# Variants of a minibinder against a Rhizobium ArsR family regulator

The target is an ArsR family transcriptional regulator from Rhizobium.

Target sequence: MDSAIVIRTLAHPTRLNILKWLKDPERYFGPQEYPLEFGVCANQFQRDGMPQSTVSGHLKALTEAGLLSSKKVGQWRFYRRDEKAISSFIKQIATEI

Starting binder sequence: SLWNLSPKKQRRFYRRMRAASRLLAYLQGNPALDAAKGEDAEEEDDDDAEDEDDVDNLDFTKPEVRRRTRRNRLRALRMLARKL

The two are predicted to dock like this:
């Protein structure tokens, strides 16, 4: 995981909010056809009139940075935190301090 | 958490992250300067000290600007790590 890419990716308030929500999905998301442990469906991330295309861009950026993983079922995509990758990033920046 | 920061502290956090990204781009063109491990000052955290520099006008040819930007990156990364 390239910490410079992660840092640049996370310099966006909506992206940090997405990671916060996925840390406690039962608090922030509603029911869906699959358990929330499977991942949260992309359409559940819309907030405050944000277009779905903008939401999808944030989810894509976080996934490309290695902070999320996704699974596709039919036409639907479900997202989860990549806890191993996030933990590795935290350890990496701690050694830089 | 980042979500509980005052608006002033949130703007500072994102400004520091943007400055760090710009320093990284500069160092990719000047890799000898990336090998300089800063003499990191172990000093009291002064979160109320504002860097007064416009991020778009930072002059990375100056070593003091590079050192300050690196120090501010580390402060922002500590805050981020607590919240992830």
């Amino acid at each position: 995981m390239d910490s410079a890419i992660v840092i640049r990716t996370l310099a966006h308030p909506t992206r940090l909010n997405i990671l916060k929500w996925l840390k406690d999905p039962e608090r922030y998301f509603g029911p869906q056809e699959y358990p929330l442990e499977f991942g949260v469906c992309a359409n559940q991330f819309q907030r405050d009139g944000m277009p779905q295309s903008t939401v999808s861009g944030h989810l894509k950026a976080l996934t490309e940075a290695g902070l999320l993983s996704s699974k596709k079922v039919g036409q639907w995509r479900f997202y989860r935190r990549d806890e191993k990758a996030i933990s590795s990033f935290i350890k990496q920046i701690a050694t830089e301090i | 958490s980042l979500w509980n920061l005052s608006p002033k502290k949130q703007r500072r956090f994102y400004r520091r992250m943007r400055a760090a990204s710009r320093l990284l781009a500069y160092l990719q063109g000047n890799p000898a300067l990336d090998a300089a491990k800063g003499e990191d000052a172990e000093e009291e955290d002064d979160d109320d000290a504002e860097d007064e520099d416009d991020v778009d006008n930072l002059d990375f040819t100056k070593p003091e600007v590079r050192r300050r930007t690196r120090r501010n990156r580390l402060r922002a990364l500590r805050m981020l790590a607590r919240k992830l």

Every structure and every effect on binding described here is a model's prediction, not a measurement.

1. What do the binder edits M17→F and A81→L do to the starting design? They make it far less likely to bind, by the model. Binder M17, in helix 1, originally rests against target I7 and A11, while A81, in helix 3, grazes target I90 and I93. The variant has no reliable placement on the target. A rigid ring may fit poorly where flexible methionine lay, but either edit could be responsible. The start remains the running best.

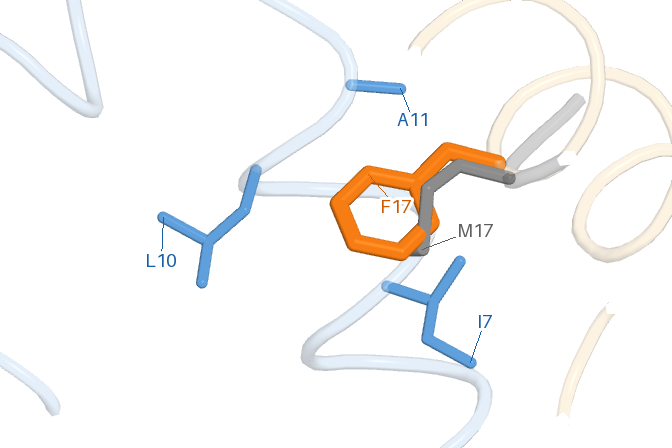
M17→F beside target I7, L10 and A11, with the old side chain in gray, the new one in orange and target residues in blue. Throughout, dashed lines are the polar contacts of just the one model drawn; only those that persist from model to model count as bonds in the text.

2. What if A81→L is paired with L77→E instead? The model rates this variant far less likely to bind, and neither edit is kept. Binder L77, in helix 3, lies against target I7 and I93, close to the light contacts of binder A81. No dependable complex emerges. Burying a charged glutamate between isoleucines is a plausible cost, although its effect cannot be separated from that of A81→L.

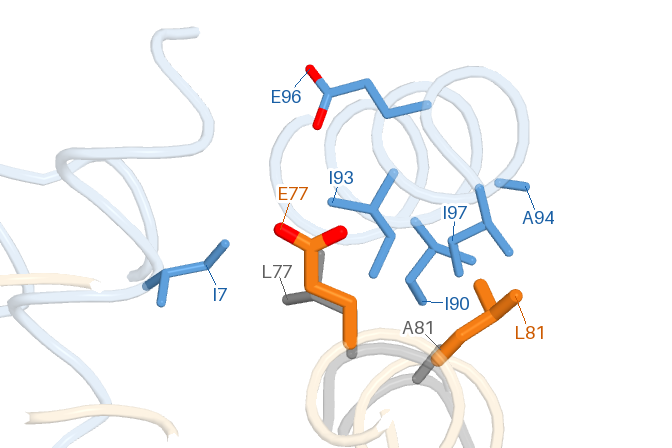
L77→E and A81→L with target I7, I90, I93 and I97.

3. How does the binder fare with W3→E and L84→W? Binding becomes far less likely in the model, so the running best stands. Binder W3, in a loop, touches target L16. The binder's last residue, L84, nestles against target I86, F89 and I90 and has backbone hydrogen bonds with target K23 and R81. The variant's position is uncertain; glutamate may suit a leucine neighbour poorly, or tryptophan may crowd the terminal site.

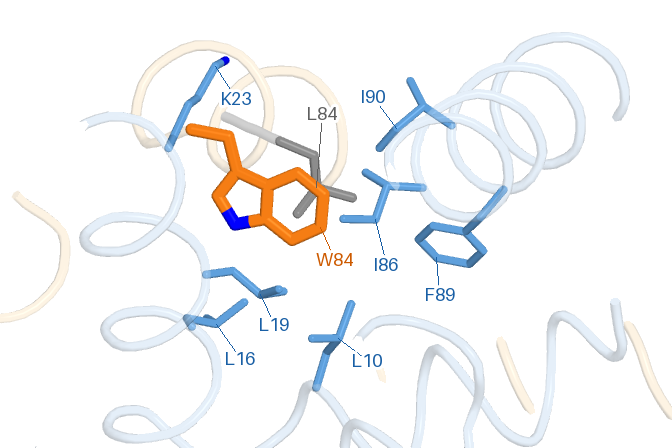
L84→W among target L10, K23, I86, F89 and I90.

4. What follows from L74→I together with L84→N? The design is far less likely to bind, by the model, and both edits are dropped. Binder L74, in helix 3, leans on target I97 before the change, but the new contacts cannot be trusted. Isoleucine keeps the greasy character while branching nearer the backbone. Asparagine brings a polar amide to the hydrophobic patch around target F89, which seems the greater disturbance, though the pair does not prove it.

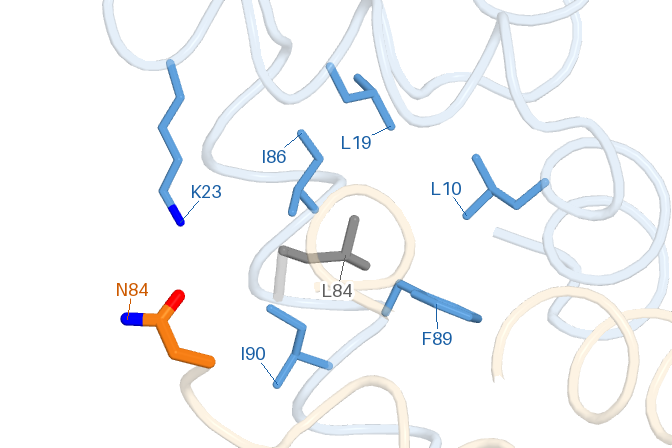
L84→N laid onto the earlier design's pose, near target I86, F89 and I90.

5. Where do L80→F and L84→P leave the design? They leave it far less likely to bind, according to the model, and the start is retained. Binder L80, in helix 3, meets target L10 and F89, sharing the latter with binder L84. No clear binding arrangement survives. Phenylalanine needs more room, while proline shortens the terminal side chain and constrains the backbone, so either might upset this cluster.

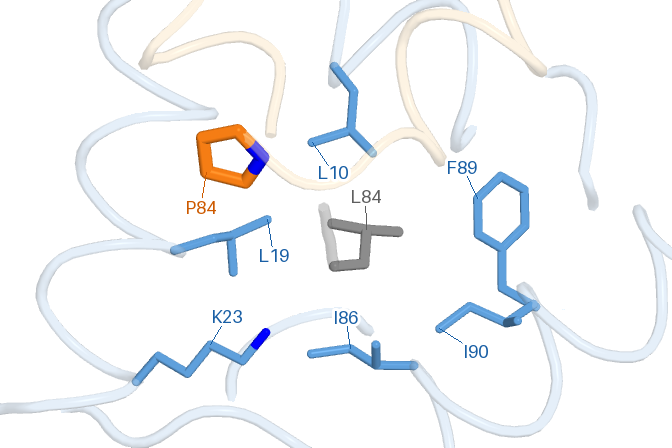
L84→P superimposed on the earlier pose, with target L10, I86, F89 and I90.

6. What is the effect of W3→Y with G38→D? This variant is more likely to bind, by the model, and becomes the running best with both edits. Binder Y3 lies against target K20, where W3 met target L16, and the loop residue D38 brushes target A11, where glycine had no steady partner. Elsewhere, binder S21 gains contact with target I7, and binder S21 and R73 form hydrogen bonds to the target backbone at A4 and E96, respectively. Binder L2 and F13 lose their packing against target L16. Such scattered changes suggest that the binder settles differently, with neither edit clearly the cause.

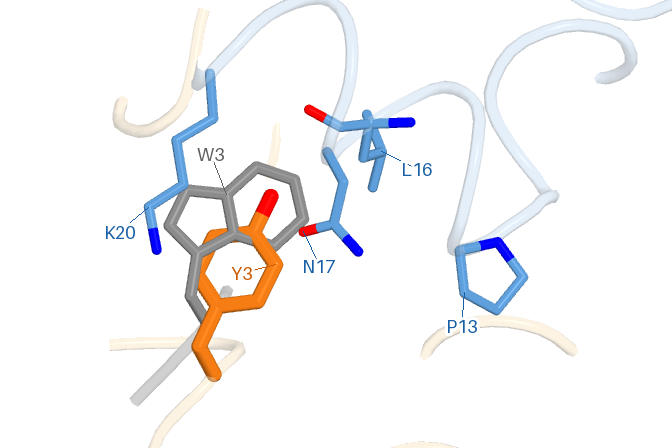
W3→Y alongside target P13, L16, N17 and K20.

7. How does S21→V alone compare with the running best? It is predicted to be far less likely to bind, so serine stays. Binder S21, in helix 1, fits against target I7 and R8 and hydrogen bonds to the backbone of target A4. With valine, the model cannot place the binder convincingly. Valine has no hydroxyl and is bulkier, so this site probably favors a small hydrogen bond donor.

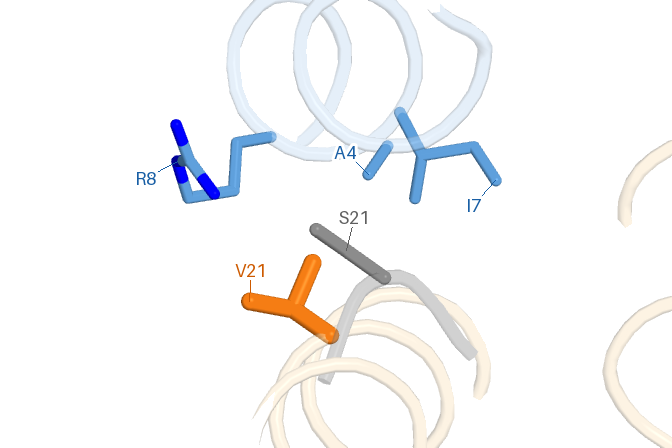
S21→V next to target A4, I7 and R8.

8. What does R70→I do? It makes the design less likely to bind, by the model, and is set aside. Binder R70 reaches from helix 3 to hydrogen bond with the backbone of target I97. The variant yields no trustworthy complex, but a short, nonpolar isoleucine side chain cannot make that bond, which may explain the decline.

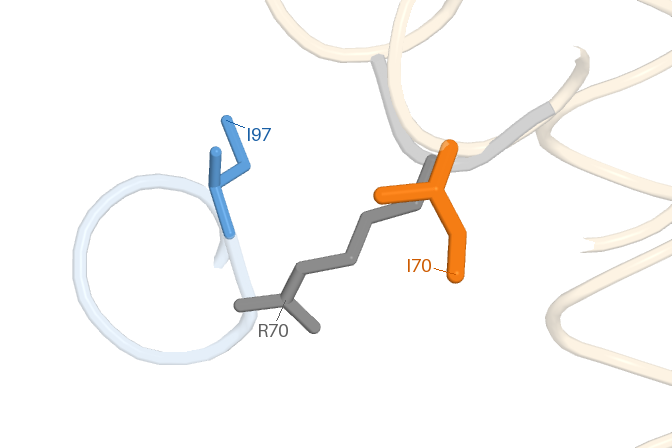
R70→I near target I97.

9. What happens when L84→R is the only edit? The model finds the variant far less likely to bind, and leucine is retained. In the running best, binder L84 sits among target L10, I86, F89 and I90, with a backbone hydrogen bond to target R81. Arginine leaves the docking unresolved. Its long, charged side chain presumably suits this oily hollow poorly, and a need for leucine's size and character would also fit the variants carrying tryptophan, asparagine and proline.

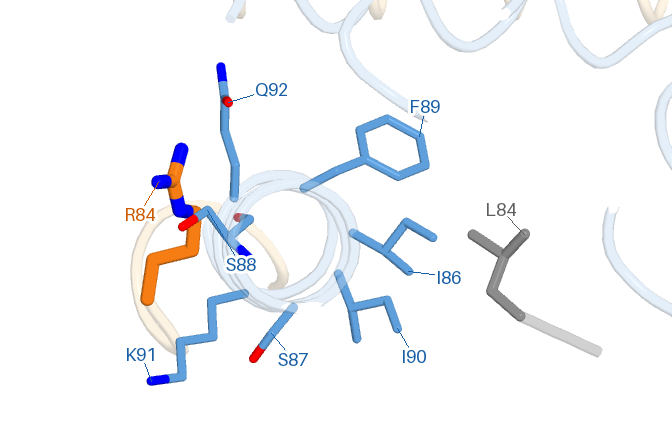
L84→R overlaid on the earlier pose, beside target I86, F89 and I90.

10. Does Y14→F change the prediction? The variant is about as likely to bind as the running best, by the model, and is not carried forward. Binder Y14, in helix 1, covers target A11, H12, P13 and L16, and phenylalanine covers the same residues. The ring therefore appears to do the work, with little help from the hydroxyl.

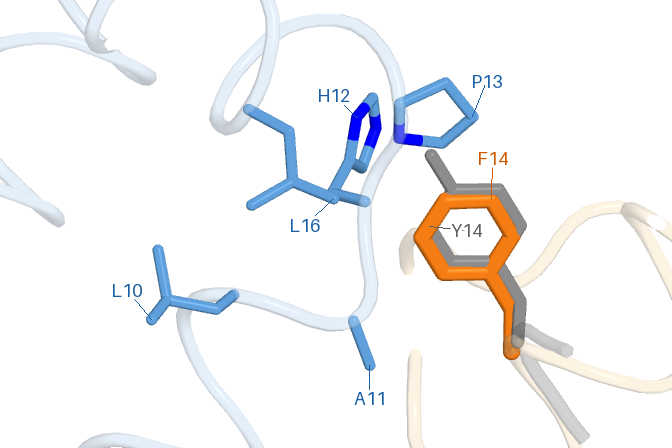
Y14→F against target A11, H12, P13 and L16.

11. What comes of combining M17→K and D34→P? Binding is computed to be far less likely, and both edits are discarded. Binder M17 is tucked against target I7, L10 and A11, whereas D34, in helix 2, has no lasting target contact. The variant has no credible bound structure. Lysine could be burying a charge, and proline could be bending a helix, since a residue need not touch the target to matter.

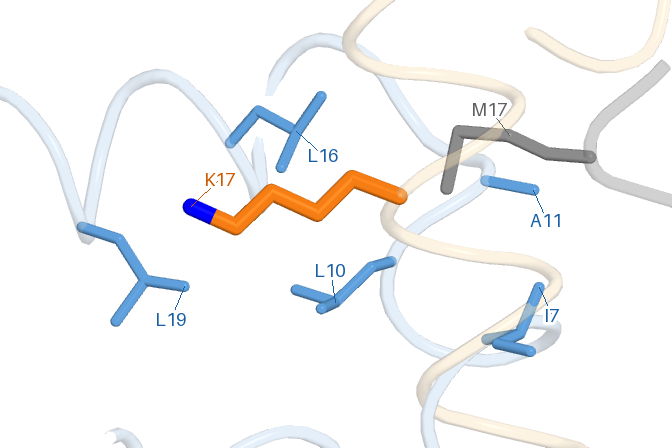
M17→K placed on the earlier pose, with target I7, L10 and A11.

12. How do Y14→M and L80→Q turn out? Together they make the binder far less likely to bind, by the model, leaving the running best unchanged. Methionine removes the binder ring that spans target A11, H12, P13 and L16. Glutamine introduces a polar group where binder L80 contacts target L10, L16 and F89. Both could weaken hydrophobic packing, but the new complex is too uncertain to show how.

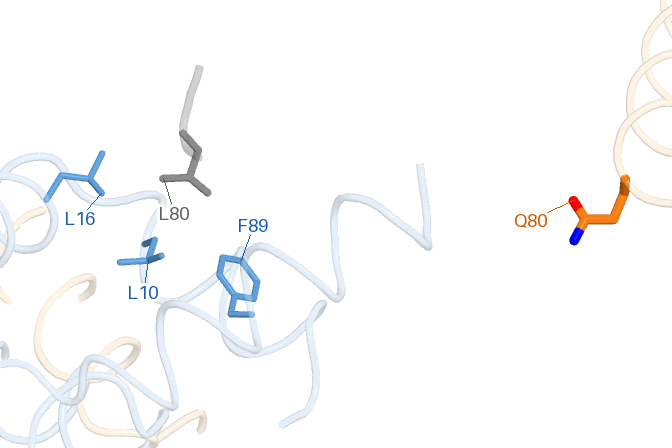
L80→Q laid over the earlier pose, facing target L10, L16 and F89.

13. And Y14→L with R70→V? In the model this pair is far less likely to bind, and it is not adopted. There are no reliable new contacts to inspect. Valine cannot supply binder R70's hydrogen bond to target I97, and leucine lacks the flat face that binder Y14 presents around target P13. The drop exceeds that for R70→I, hinting that the ring matters, though the different replacements at position 70 blur the comparison.

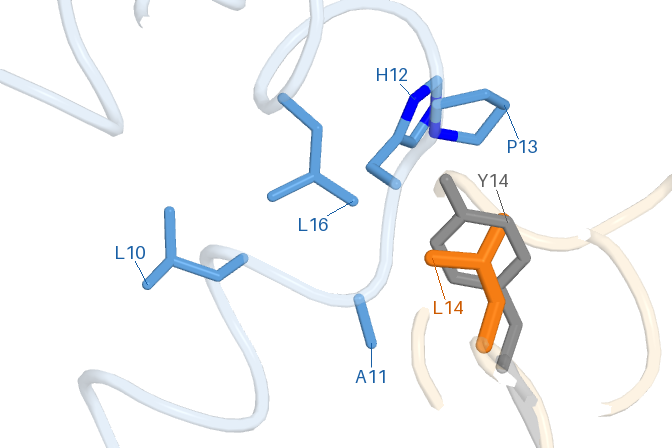
Y14→L beside target A11, H12, P13 and L16.

14. What is the result of L33→A? The modelled likelihood of binding is essentially unchanged, and the running best keeps leucine. Binder L33, in helix 2, rests on target I5, while alanine only skims target R8. Giving up that hydrophobic contact has no evident cost, which suggests that it is peripheral.

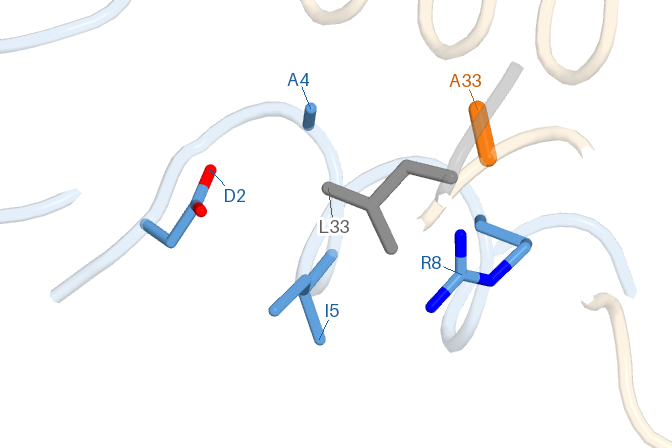
L33→A with target D2, A4, I5 and R8.

15. How does L33→N perform alongside L84→Q? The variant is far less likely to bind, by the model, and goes no further. Binder L33 had touched target I5, and binder L84 had filled the site formed by target L10, I86, F89 and I90; now the model finds no firm placement. Because position 33 tolerates alanine, the polar glutamine at 84 is the stronger suspect, although asparagine is not tested alone.

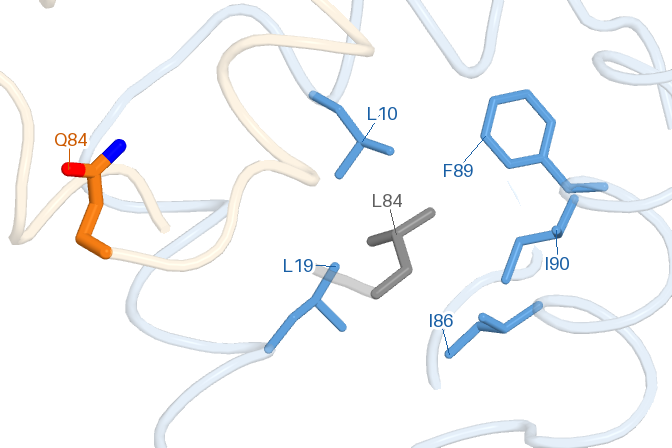
L84→Q mapped onto the earlier pose, among target L10, I86, F89 and I90.

16. What difference does K83→V make? The model judges the variant more likely to bind, and it becomes the running best. Binder K83, in helix 3, only grazes target K23, while valine lightly touches both that residue and target L16. Binder F13 and R78 regain packing on target L16 and I97, respectively, though binder R73 loses its hydrogen bond to the target E96 backbone and binder L84 its packing on target I86. Removing a positive charge near a target lysine may help, but these faint local contacts do not settle the reason.

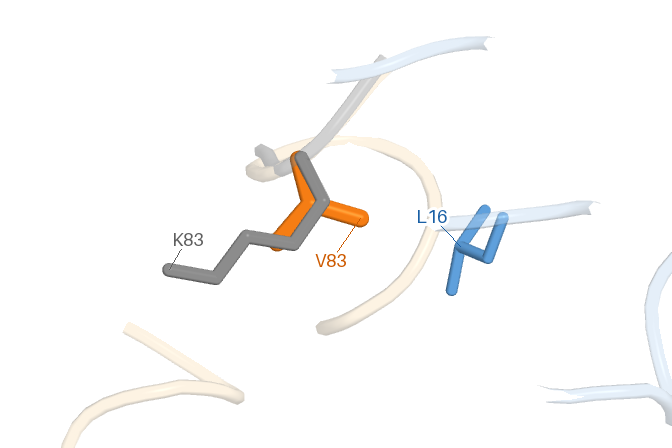
K83→V near target L16.

17. What happens with Y3→W and A81→I? The design is more likely to bind, by the model, and both edits enter the running best. Binder Y3 contacted only target K20; tryptophan spreads over target L16, N17 and K20 and hydrogen bonds to N17. Binder I81 extends alanine's contact with target I93 to I90 and A94, while binder L80 slips off target L16. Either larger side chain could contribute. Since tryptophan was replaced in the favorable variant 6, its value may depend on the surrounding sequence.

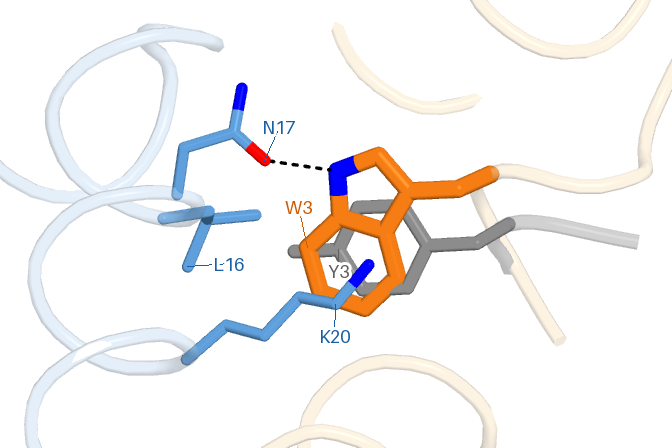
Y3→W alongside target L16, N17 and K20.

18. How does the design respond to R73→A and I81→F? It is predicted to be more likely to bind, and the running best takes on both edits. In helix 3, binder R73 gives up a salt bridge with target E96, leaving an alanine that just reaches target I97. Binder F81 keeps target I90 and I93 as partners but no longer A94. Binder L24, L80 and L84 pick up target I93, L16 and I86, respectively, as binder L77 leaves target I7. Better hydrophobic seating may outweigh the lost salt bridge, though the credit cannot be divided between the edits.

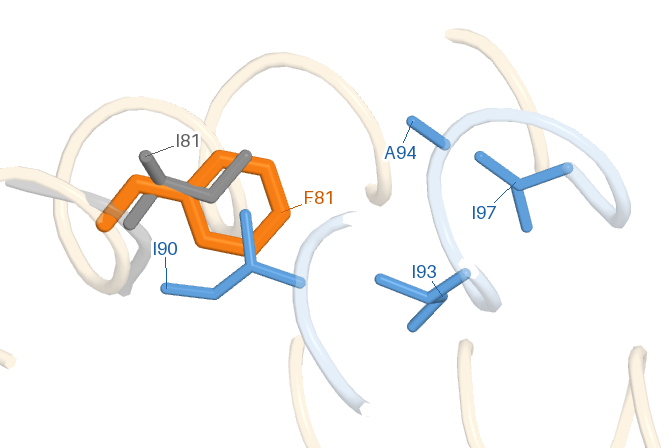
I81→F against target I90, I93, A94 and I97.

19. What do L2→I and L77→A bring? By the model, the variant is about equally likely to bind, so neither edit is kept. Binder position 2, in a loop, only brushes target L16 with either side chain. Binder L77 presses on target I93 and I97, whereas alanine scarcely reaches I97. New contacts may compensate: binder K37 hydrogen bonds to the backbone of target T95, and binder A73 settles against target I97. This tolerance suggests that any harm from L77→E in variant 2 owes more to charge than to lost packing.

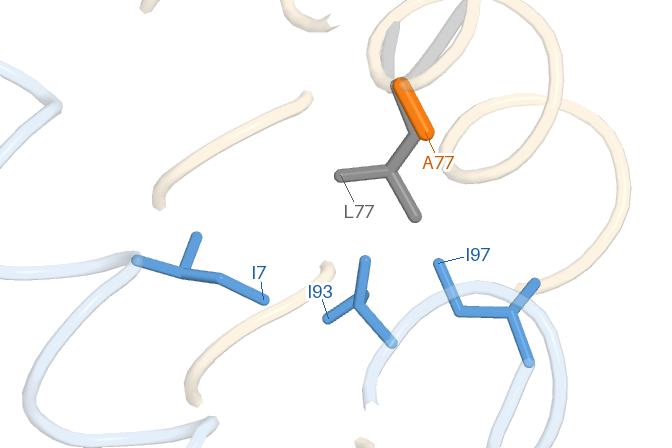
L77→A with target I7, I93 and I97.

The best design overall is variant 18, which has a confidently predicted interface and is far more likely to bind than the start, by the model. It carries G38→D, R73→A, A81→F and K83→V, with position 3 back at tryptophan.

Final binder sequence: SLWNLSPKKQRRFYRRMRAASRLLAYLQGNPALDAAKDEDAEEEDDDDAEDEDDVDNLDFTKPEVRRRTRRNALRALRMLFRVL

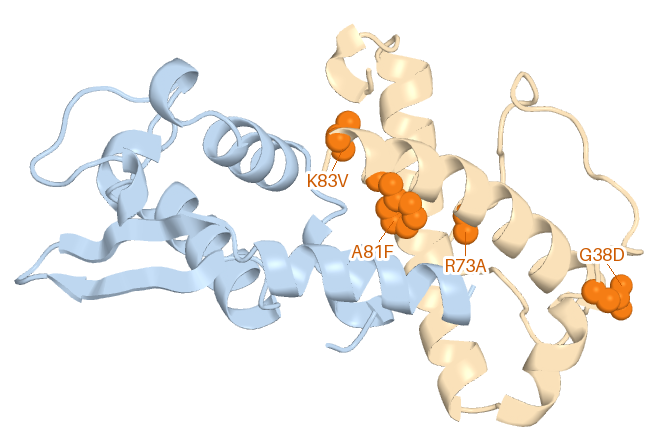
The whole final complex, with the target in pale blue, the binder in pale orange and side chains that differ from the start as orange spheres.

Against this target, the predictions favor a broad hydrophobic face built mainly from binder helices 1 and 3. They favor leucine at binder positions 80 and 84, against target L10 and F89, and a large nonpolar residue at 81, against target I90 and I93, although edits at 80 and 81 always came with others. In helix 1, binder position 14 accepts tyrosine or phenylalanine over target A11 to L16, and methionine remains the preferred residue tried at 17. At the edges, an aromatic residue at binder position 3 and valine in place of lysine at 83 do well.

The polar contacts with the best support are the hydrogen bonds from binder S21 and R70 to the target backbone at A4 and I97. Binder R73's salt bridge appears dispensable, and positions 33 and 77 tolerate alanine. The predictions argue against nonpolar replacements at 21 and 70, against changing binder L84 and, less certainly because the edits were paired, against charged or polar side chains at binder positions 3, 17, 77 and 80.